# A nanobody against a ParB/Sulfiredoxin domain protein

The target was a ParB/Sulfiredoxin domain-containing protein from Candidatus Poseidoniales, possibly one domain of a longer chain. Its site combined a strand, neighbouring loops and parts of helices, and the binder was a 121-residue nanobody (VHH).

Target sequence: MGIDAYMMSNLPPINNSELFSNGDMEWSLINIDILLPHEETIPTRLQEMREKLVKQGFFHKPILIDKTTKTILDGHHKYRASIELNLNLIPVIEVEYLNNDNIKLELWPWSDFSNVTKQDVLLWAQSHRLYPPKTTRHTVDFLIPRIRIPLADLANSITI

Starting binder: EVQLVESGGGLVQAGGFLRLSCELRGSTTEEEDMAWFRQAPGKEREFVAGMDDPDLYIEFVKGRFTISRDNAKSTVYLQMSSLKPEDTAIYFCARFVEPKGTVQISRESYWGRGTQVTVSS

Predicted structure:
Amino acid sequence: MGIDAYMMSNLPPINNSELFSNGDMEWSLINIDILLPHEETIPTRLQEMREKLVKQGFFHKPILIDKTTKTILDGHHKYRASIELNLNLIPVIEVEYLNNDNIKLELWPWSDFSNVTKQDVLLWAQSHRLYPPKTTRHTVDFLIPRIRIPLADLANSITI
Amino acid sequence: EVQLVESGGGLVQAGGFLRLSCELRGSTTEEEDMAWFRQAPGKEREFVAGMDDPDLYIEFVKGRFTISRDNAKSTVYLQMSSLKPEDTAIYFCARFVEPKGTVQISRESYWGRGTQVTVSS
């Protein structure tokens, strides 16, 4: 039962388990050290994210990565905050980024770049280059599951 | 206290277009997911499109419905094109707020009153 059920008492019913809970998308824990960012973070948003994670004490949503290259597609602030908190693991959703019509890449209108492709994103990440903050934006056709993983569980090493 | 005010619904012929607006009045955080849902008569409410904070967009009606935002106006839009009679429904704007403690299981949700979209054949 929860706050969602209470706040929806005067509204048409909704199935939260199908929308923003442990839905159909599979997620896993991965060693944070193998991930490759493609975009810089905004310092103030990074600080807010770090403080929020500490205050809440658990991770609510996985980040989105390319399965083949381990390039971060969405979630750079959570990634960087996790490193600063000395976490060893991070929850992820792995997708096939190339050749996948279910994931669209666009540029924010204020970007100084034009014509950035998915291949460019992956090549930049593999070359350890970062686009400026707020350069790329992704659109998907699946919901991101809600999770509740204590930060203490993410501080454990699984490879050593 | 946050209010959601939908507008832009109406009657349109098949193949037409509409732009729905959802104005957010009050203080919000970047943690809040925003979404459009629709409910046709006799059916359960279903997800249409949303923004998974901070910058991931989710669109279920691929190629026809596009979600966007204008932060200066605190407004989220649903651009609807190539409308079909089966798109006829009440469209609701919603925001979802993260649980504040470890004992809460589900998010707080806040909903607008909805705007009717009717697509004639």

Every structure and outcome here came from computation, and no affinity was measured. Residues are numbered sequentially along each chain, not by an antibody scheme. Mutations were always in the binder, and each mutant was built on and compared with the running best.

## CDR2 and the charged contacts around it

The first mutant combined D55L and R107P. D55, in CDR2, formed salt bridges with target R45 and K134 and lay against W108. R107, in CDR3, rested on target F20 and the like-charged R146. The outcome was a large predicted loss of binding, with no reliable pose. Losing the aspartate's charge or constraining CDR3 with proline could each have been responsible.

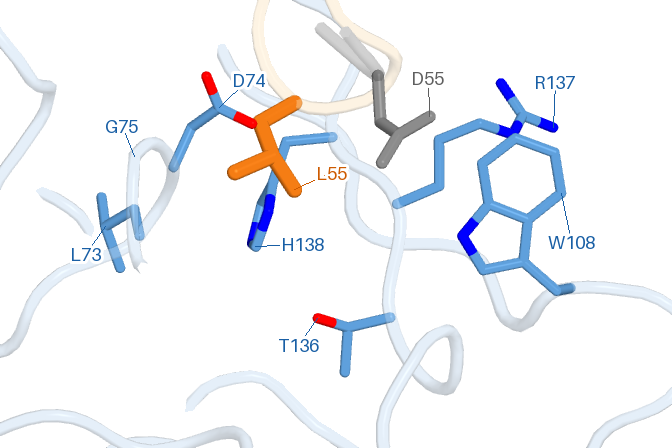
D55L overlaid on the earlier pose near target D74, W108 and H138, with the old side chain gray, the new one orange and target residues blue. These views use one predicted model apiece and draw its polar contacts as dashes; the description keeps to bonds found in a majority of the models.

D33H came together with Y57F. D33, in CDR1, paired with target K61 and R146. Y57, in CDR2, lay against target R137 and T139 and made backbone-to-backbone hydrogen bonds with H138 and V140. The predicted verdict was a severely impaired binder that could not be placed confidently. Phenylalanine can make the same backbone bonds, which cast some suspicion on the lost acid, but the mutations were not separated.

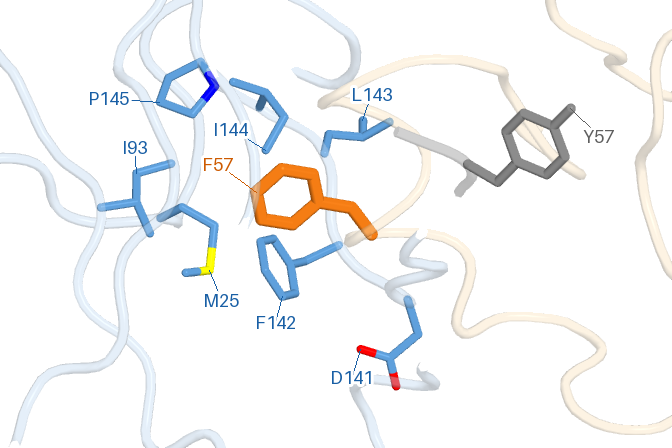
Y57F overlaid on the earlier pose, with target D141, F142, L143 and I144.

## CDR3 and the hydrophobic contacts

G101S changed a CDR3 glycine that only grazed target R148. It was expected to raise affinity, and the mutant became the running best. Serine also only grazed R148, so contacts did not explain the gain. It may have steadied the loop, being less flexible than glycine.

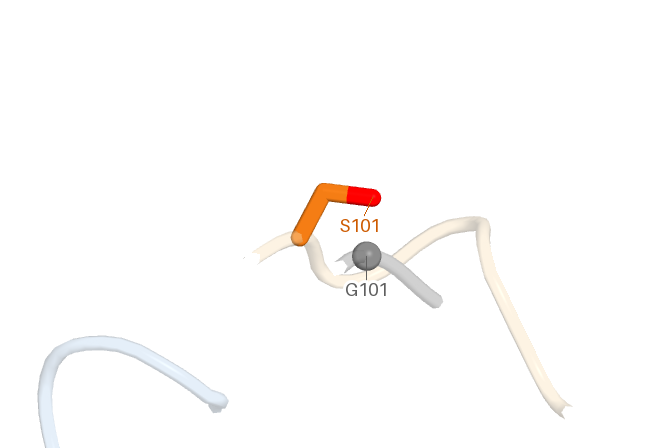
G101S, with no target residue near enough to be drawn.

I58Y was paired with P99G. I58, in CDR2, packed against target L143, while P99, in CDR3, brushed target Q56. Predicted binding fell steeply, and no dependable pose emerged. A bulky ring may have fitted poorly beside L143, or glycine may have loosened CDR3.

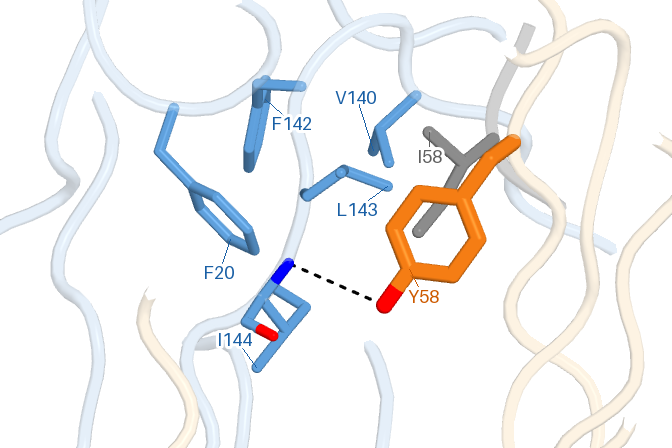
I58Y beside target F20, V140 and L143.

P99L changed that same lightly touching proline on its own. The model judged this a weaker binder. Leucine found no lasting contact, the pose shifted, and binder R107 lost its packing against target R146. Proline's contribution was therefore probably to loop shape.

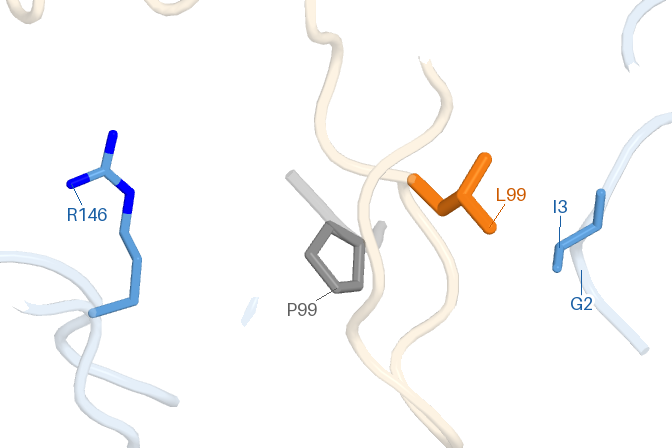
P99L with target G2, I3 and R146.

F96L replaced a CDR3 ring that sat against target L19 and F20. It was expected to lower affinity. Leucine scarcely reached L19, and in the shifted pose binder D55 left target W108, while binder E98 exchanged its salt bridge with target R146 for a hydrogen bond to H60. The smaller side chain apparently supported the pose less well.

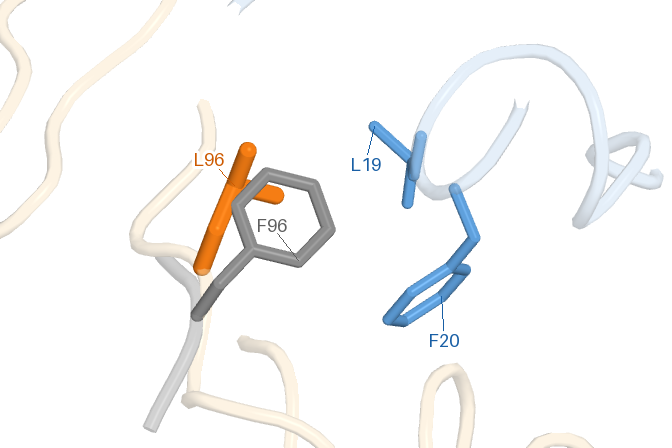
F96L facing target L19 and F20.

## CDR2 along the target strand

L56D altered the CDR2 leucine nestled among target D74, H138, V140 and I144. The outcome was a large loss of predicted binding, and the model found no convincing placement. A carboxylate was probably costly in this partly hydrophobic pocket, especially beside the acidic D74.

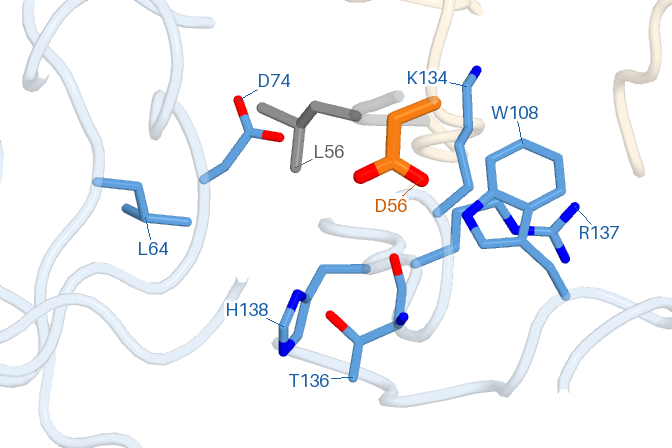
L56D overlaid on the earlier pose, among target L64, D74 and H138.

L56F changed the same leucine, together with R107G. R107 had touched target F20 and R146, lain near K61 and hydrogen-bonded to N16 through its backbone. The modelled verdict was a much poorer binder. It took a different pose, with F56 against target L11 and G107 making no consistent contact. The ring may have been too large for the pocket, though glycine could also have contributed.

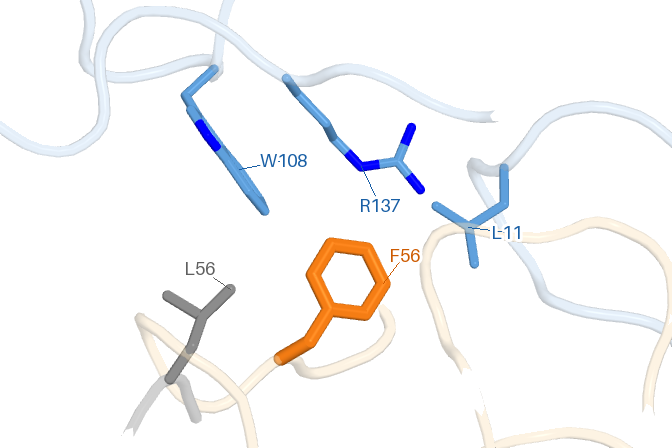
L56F with the old binder overlaid on the new pose, near target L11, W108 and R137.

D55W was combined with S109N. D55 paired with target K134 and touched W108, while S109, in CDR3, skimmed target N16. The pair was expected to lower affinity sharply. W55 packed against W108 and K134 but could form no salt bridge, and N109 had no stable contact. As the pose shifted, binder D52 gained a salt bridge to target R146, E98 lost its own, and packing of D52 on K61 and F96 on L19 disappeared. Hydrophobic bulk seemed a poor substitute for the acid, although S109N clouded that reading.

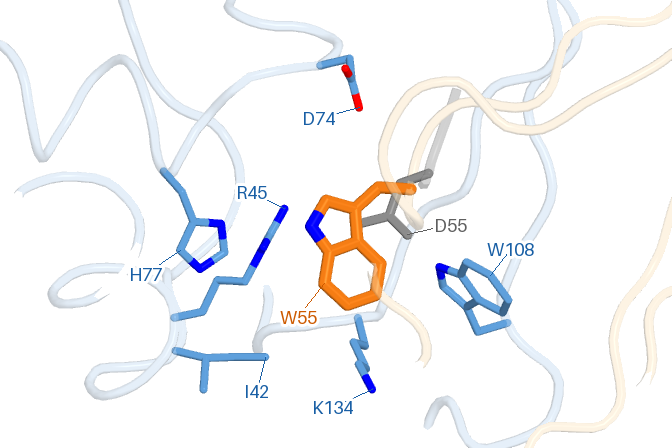
D55W among target R45, W108 and K134.

I58T changed the isoleucine against target L143, this time alone. Predicted binding dropped heavily, leaving no trustworthy pose. Threonine keeps the branched shape but is smaller and more polar, suggesting that this spot needed a well-fitted hydrophobic side chain.

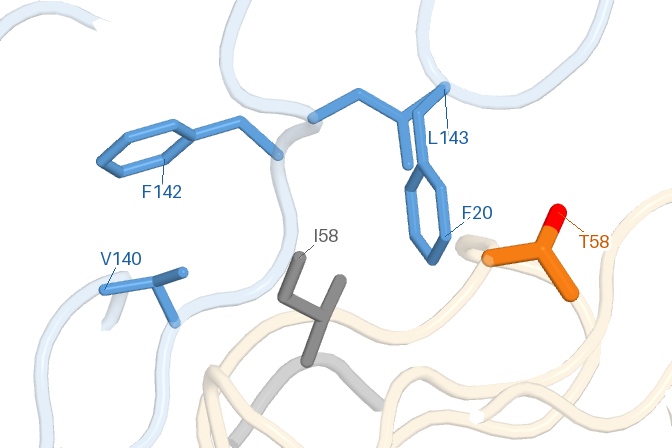
I58T overlaid on the earlier pose, near target F20, V140 and L143.

## The basic face from K61 to R148

I105G removed a CDR3 side chain that leaned on target R148. The predicted verdict was a roughly equivalent binder, and it was not carried forward. Glycine made a backbone hydrogen bond to R148, which may have offset the lost packing.

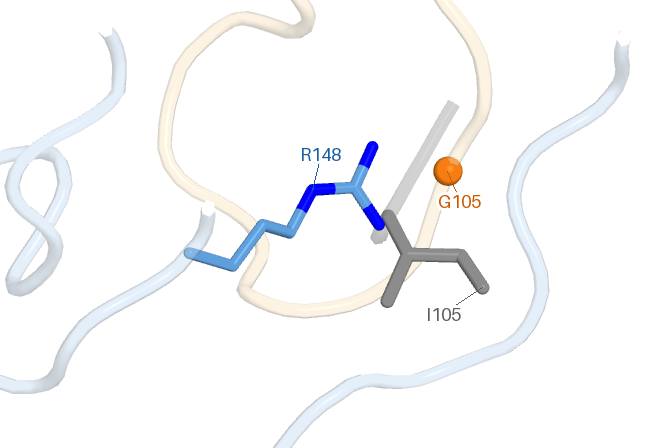
I105G beside target R148.

D52S came with T102E. D52, in CDR2, packed against target K61 and I144 and formed a salt bridge with K61. T102, in CDR3, hydrogen-bonded to target R148 through its backbone. The pair was expected to raise affinity and joined G101S in the running best. S52 hydrogen-bonded to K61, and neighbouring binder D53 gained a salt bridge to that lysine. E102 kept the backbone bond and added packing against target G57. Less crowding of acids around K61 or the extra CDR3 contact might have helped, but neither mutation was tested alone.

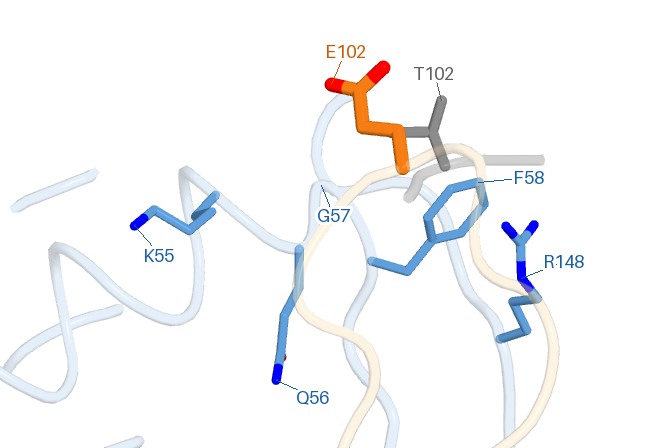
T102E with target K55, Q56, G57, F58 and R148.

E98D shortened a CDR3 acid that bridged target K61 and R146. The outcome was a large predicted loss of binding. Aspartate hardly reached R146, and the pose moved. Binder D33 picked up R146 and binder R45 met target P12, but P99 lost its backbone bond to target Q56, and E102 lost both G57 and R148. Since the charge was unchanged, reach was the likely issue.

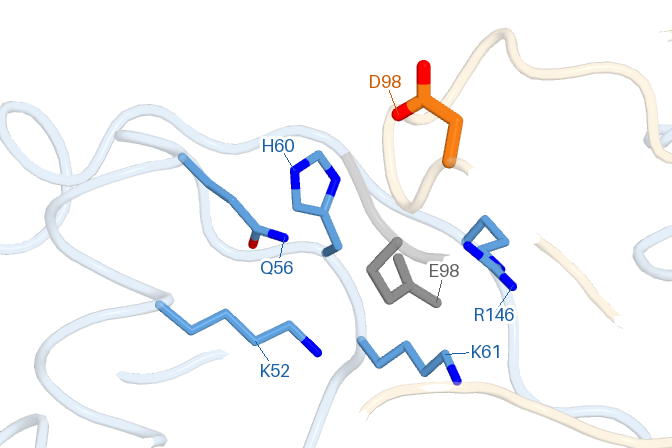
E98D near target H60, K61 and R146.

D53P replaced the CDR2 aspartate that paired with target K61 and K78, close to the like-charged D74. The model ranked this binder far lower. It docked differently, with proline only brushing target R45. Both the lost salt bridges and proline's backbone constraint were plausible causes.

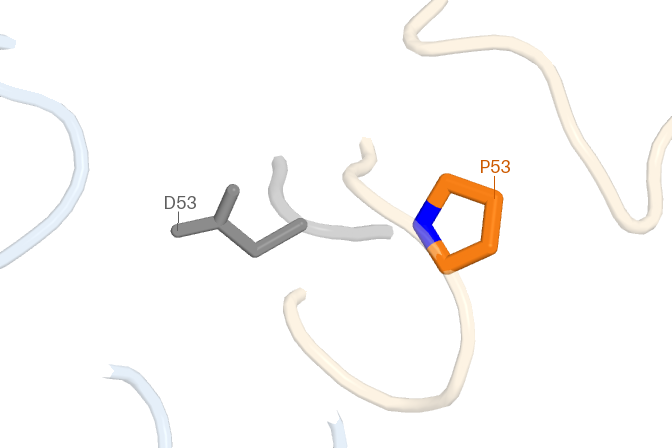
D53P with the old binder overlaid on the new pose and no target residue near enough to be drawn.

## The strand edge and the K61 and R146 patch

L56I was paired with P99I. L56 still sat among target D74, H138, V140 and I144, and P99 made a backbone hydrogen bond to target Q56. The pair was expected to weaken binding greatly and gave no reliable pose. Isoleucine's earlier branching may have misfitted the pocket, but replacing P99 alone had already been unfavorable, so the cause remained unclear.

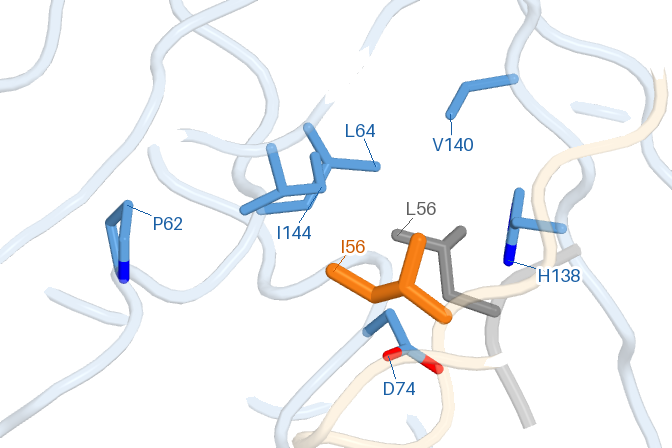
L56I among target L64, D74, H138, V140 and I144.

D33Y changed the CDR1 aspartate, whose salt bridge was now with target K61. The outcome was a steep fall in predicted binding, without a credible pose. As with the earlier histidine, a ring had replaced a small acid, suggesting that charge, compactness or both mattered beside K61.

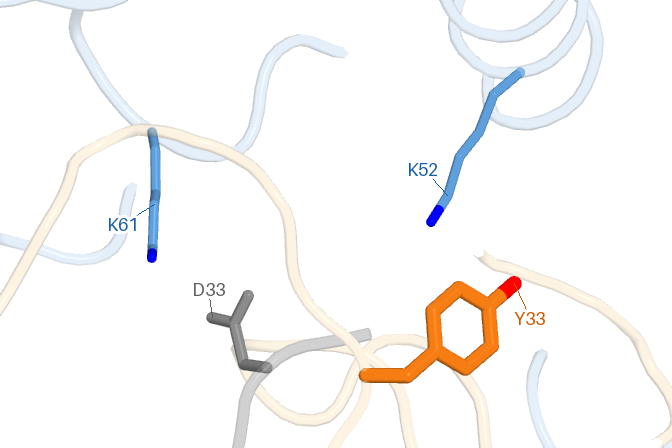
D33Y near target K52 and K61.

Y57H came with I58L. Y57 ran along target R137 to V140, and I58 packed against target V140 and L143. The predicted verdict was a badly impaired binder with no confident placement. Both mutations were fairly conservative, hinting that this stretch needed a close fit, though either could have been responsible.

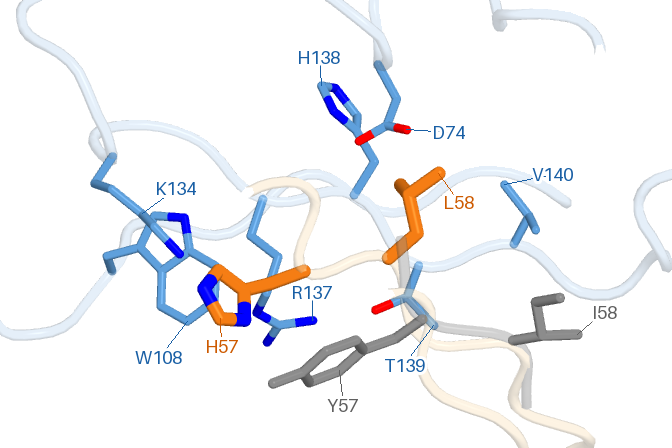
Y57H and I58L overlaid on the earlier pose, along target R137, H138, T139 and V140.

R107E reversed the charge of a CDR3 residue that lay against target R146 and near K61, both also positive. It was expected to leave affinity about the same and was not kept. E107 formed a salt bridge with R146, hydrogen-bonded to target H60 and made a backbone bond to N16. Binder D33 also gained R146, but E98 lost it and took up target K52 and Q56, while binder K62 lost its bond to the target D101 backbone. The new contacts apparently traded against existing ones.

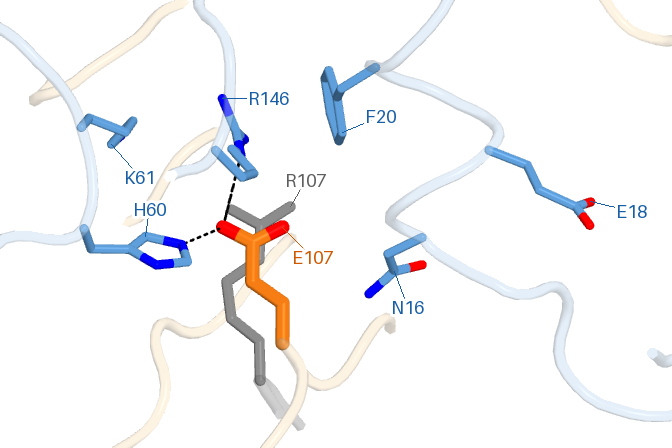
R107E among target N16, H60, K61 and R146.

## What the target favored

The best design carried D52S, G101S and T102E. Its predicted binding was far better than the start's, and its interface was modelled with confidence.

Final binder: EVQLVESGGGLVQAGGFLRLSCELRGSTTEEEDMAWFRQAPGKEREFVAGMSDPDLYIEFVKGRFTISRDNAKSTVYLQMSSLKPEDTAIYFCARFVEPKSEVQISRESYWGRGTQVTVSS

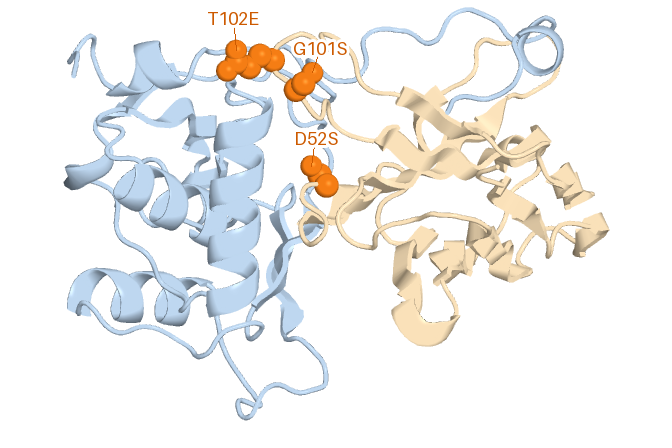
The final complex, with the target pale blue, the binder pale orange and side chains that differ from the start as orange spheres.

The predictions favored a CDR2 that paired with the target strand, through backbone bonds from binder Y57 and E59 to target H138 and V140. Beside these, they favored leucine at 56 and isoleucine at 58, packed against the target's V140, L143 and I144. Polar replacements at either position were very costly, while the case against other hydrophobic residues, or against changing Y57, rested on double mutants. Framework F47, F60 and K62 extended the contact over target D141 to L143 but were never varied.

Around that core, the predictions favored acids matched to the target's basic residues: D33 at K61, D53 at K61 and K78, the longer E98 at K61 and R146, and, less certainly, D55 at K134. More negative charge was not automatically better, since R107E made little difference and the favorable double mutant removed an acid at 52 while adding one at 102. In CDR3 they favored keeping F96 and P99, with serine at 101, whereas 105 tolerated losing its side chain. The changes they argued against most clearly were polarity in the hydrophobic core and the shortening or removal of the acids at 33, 53 and 98.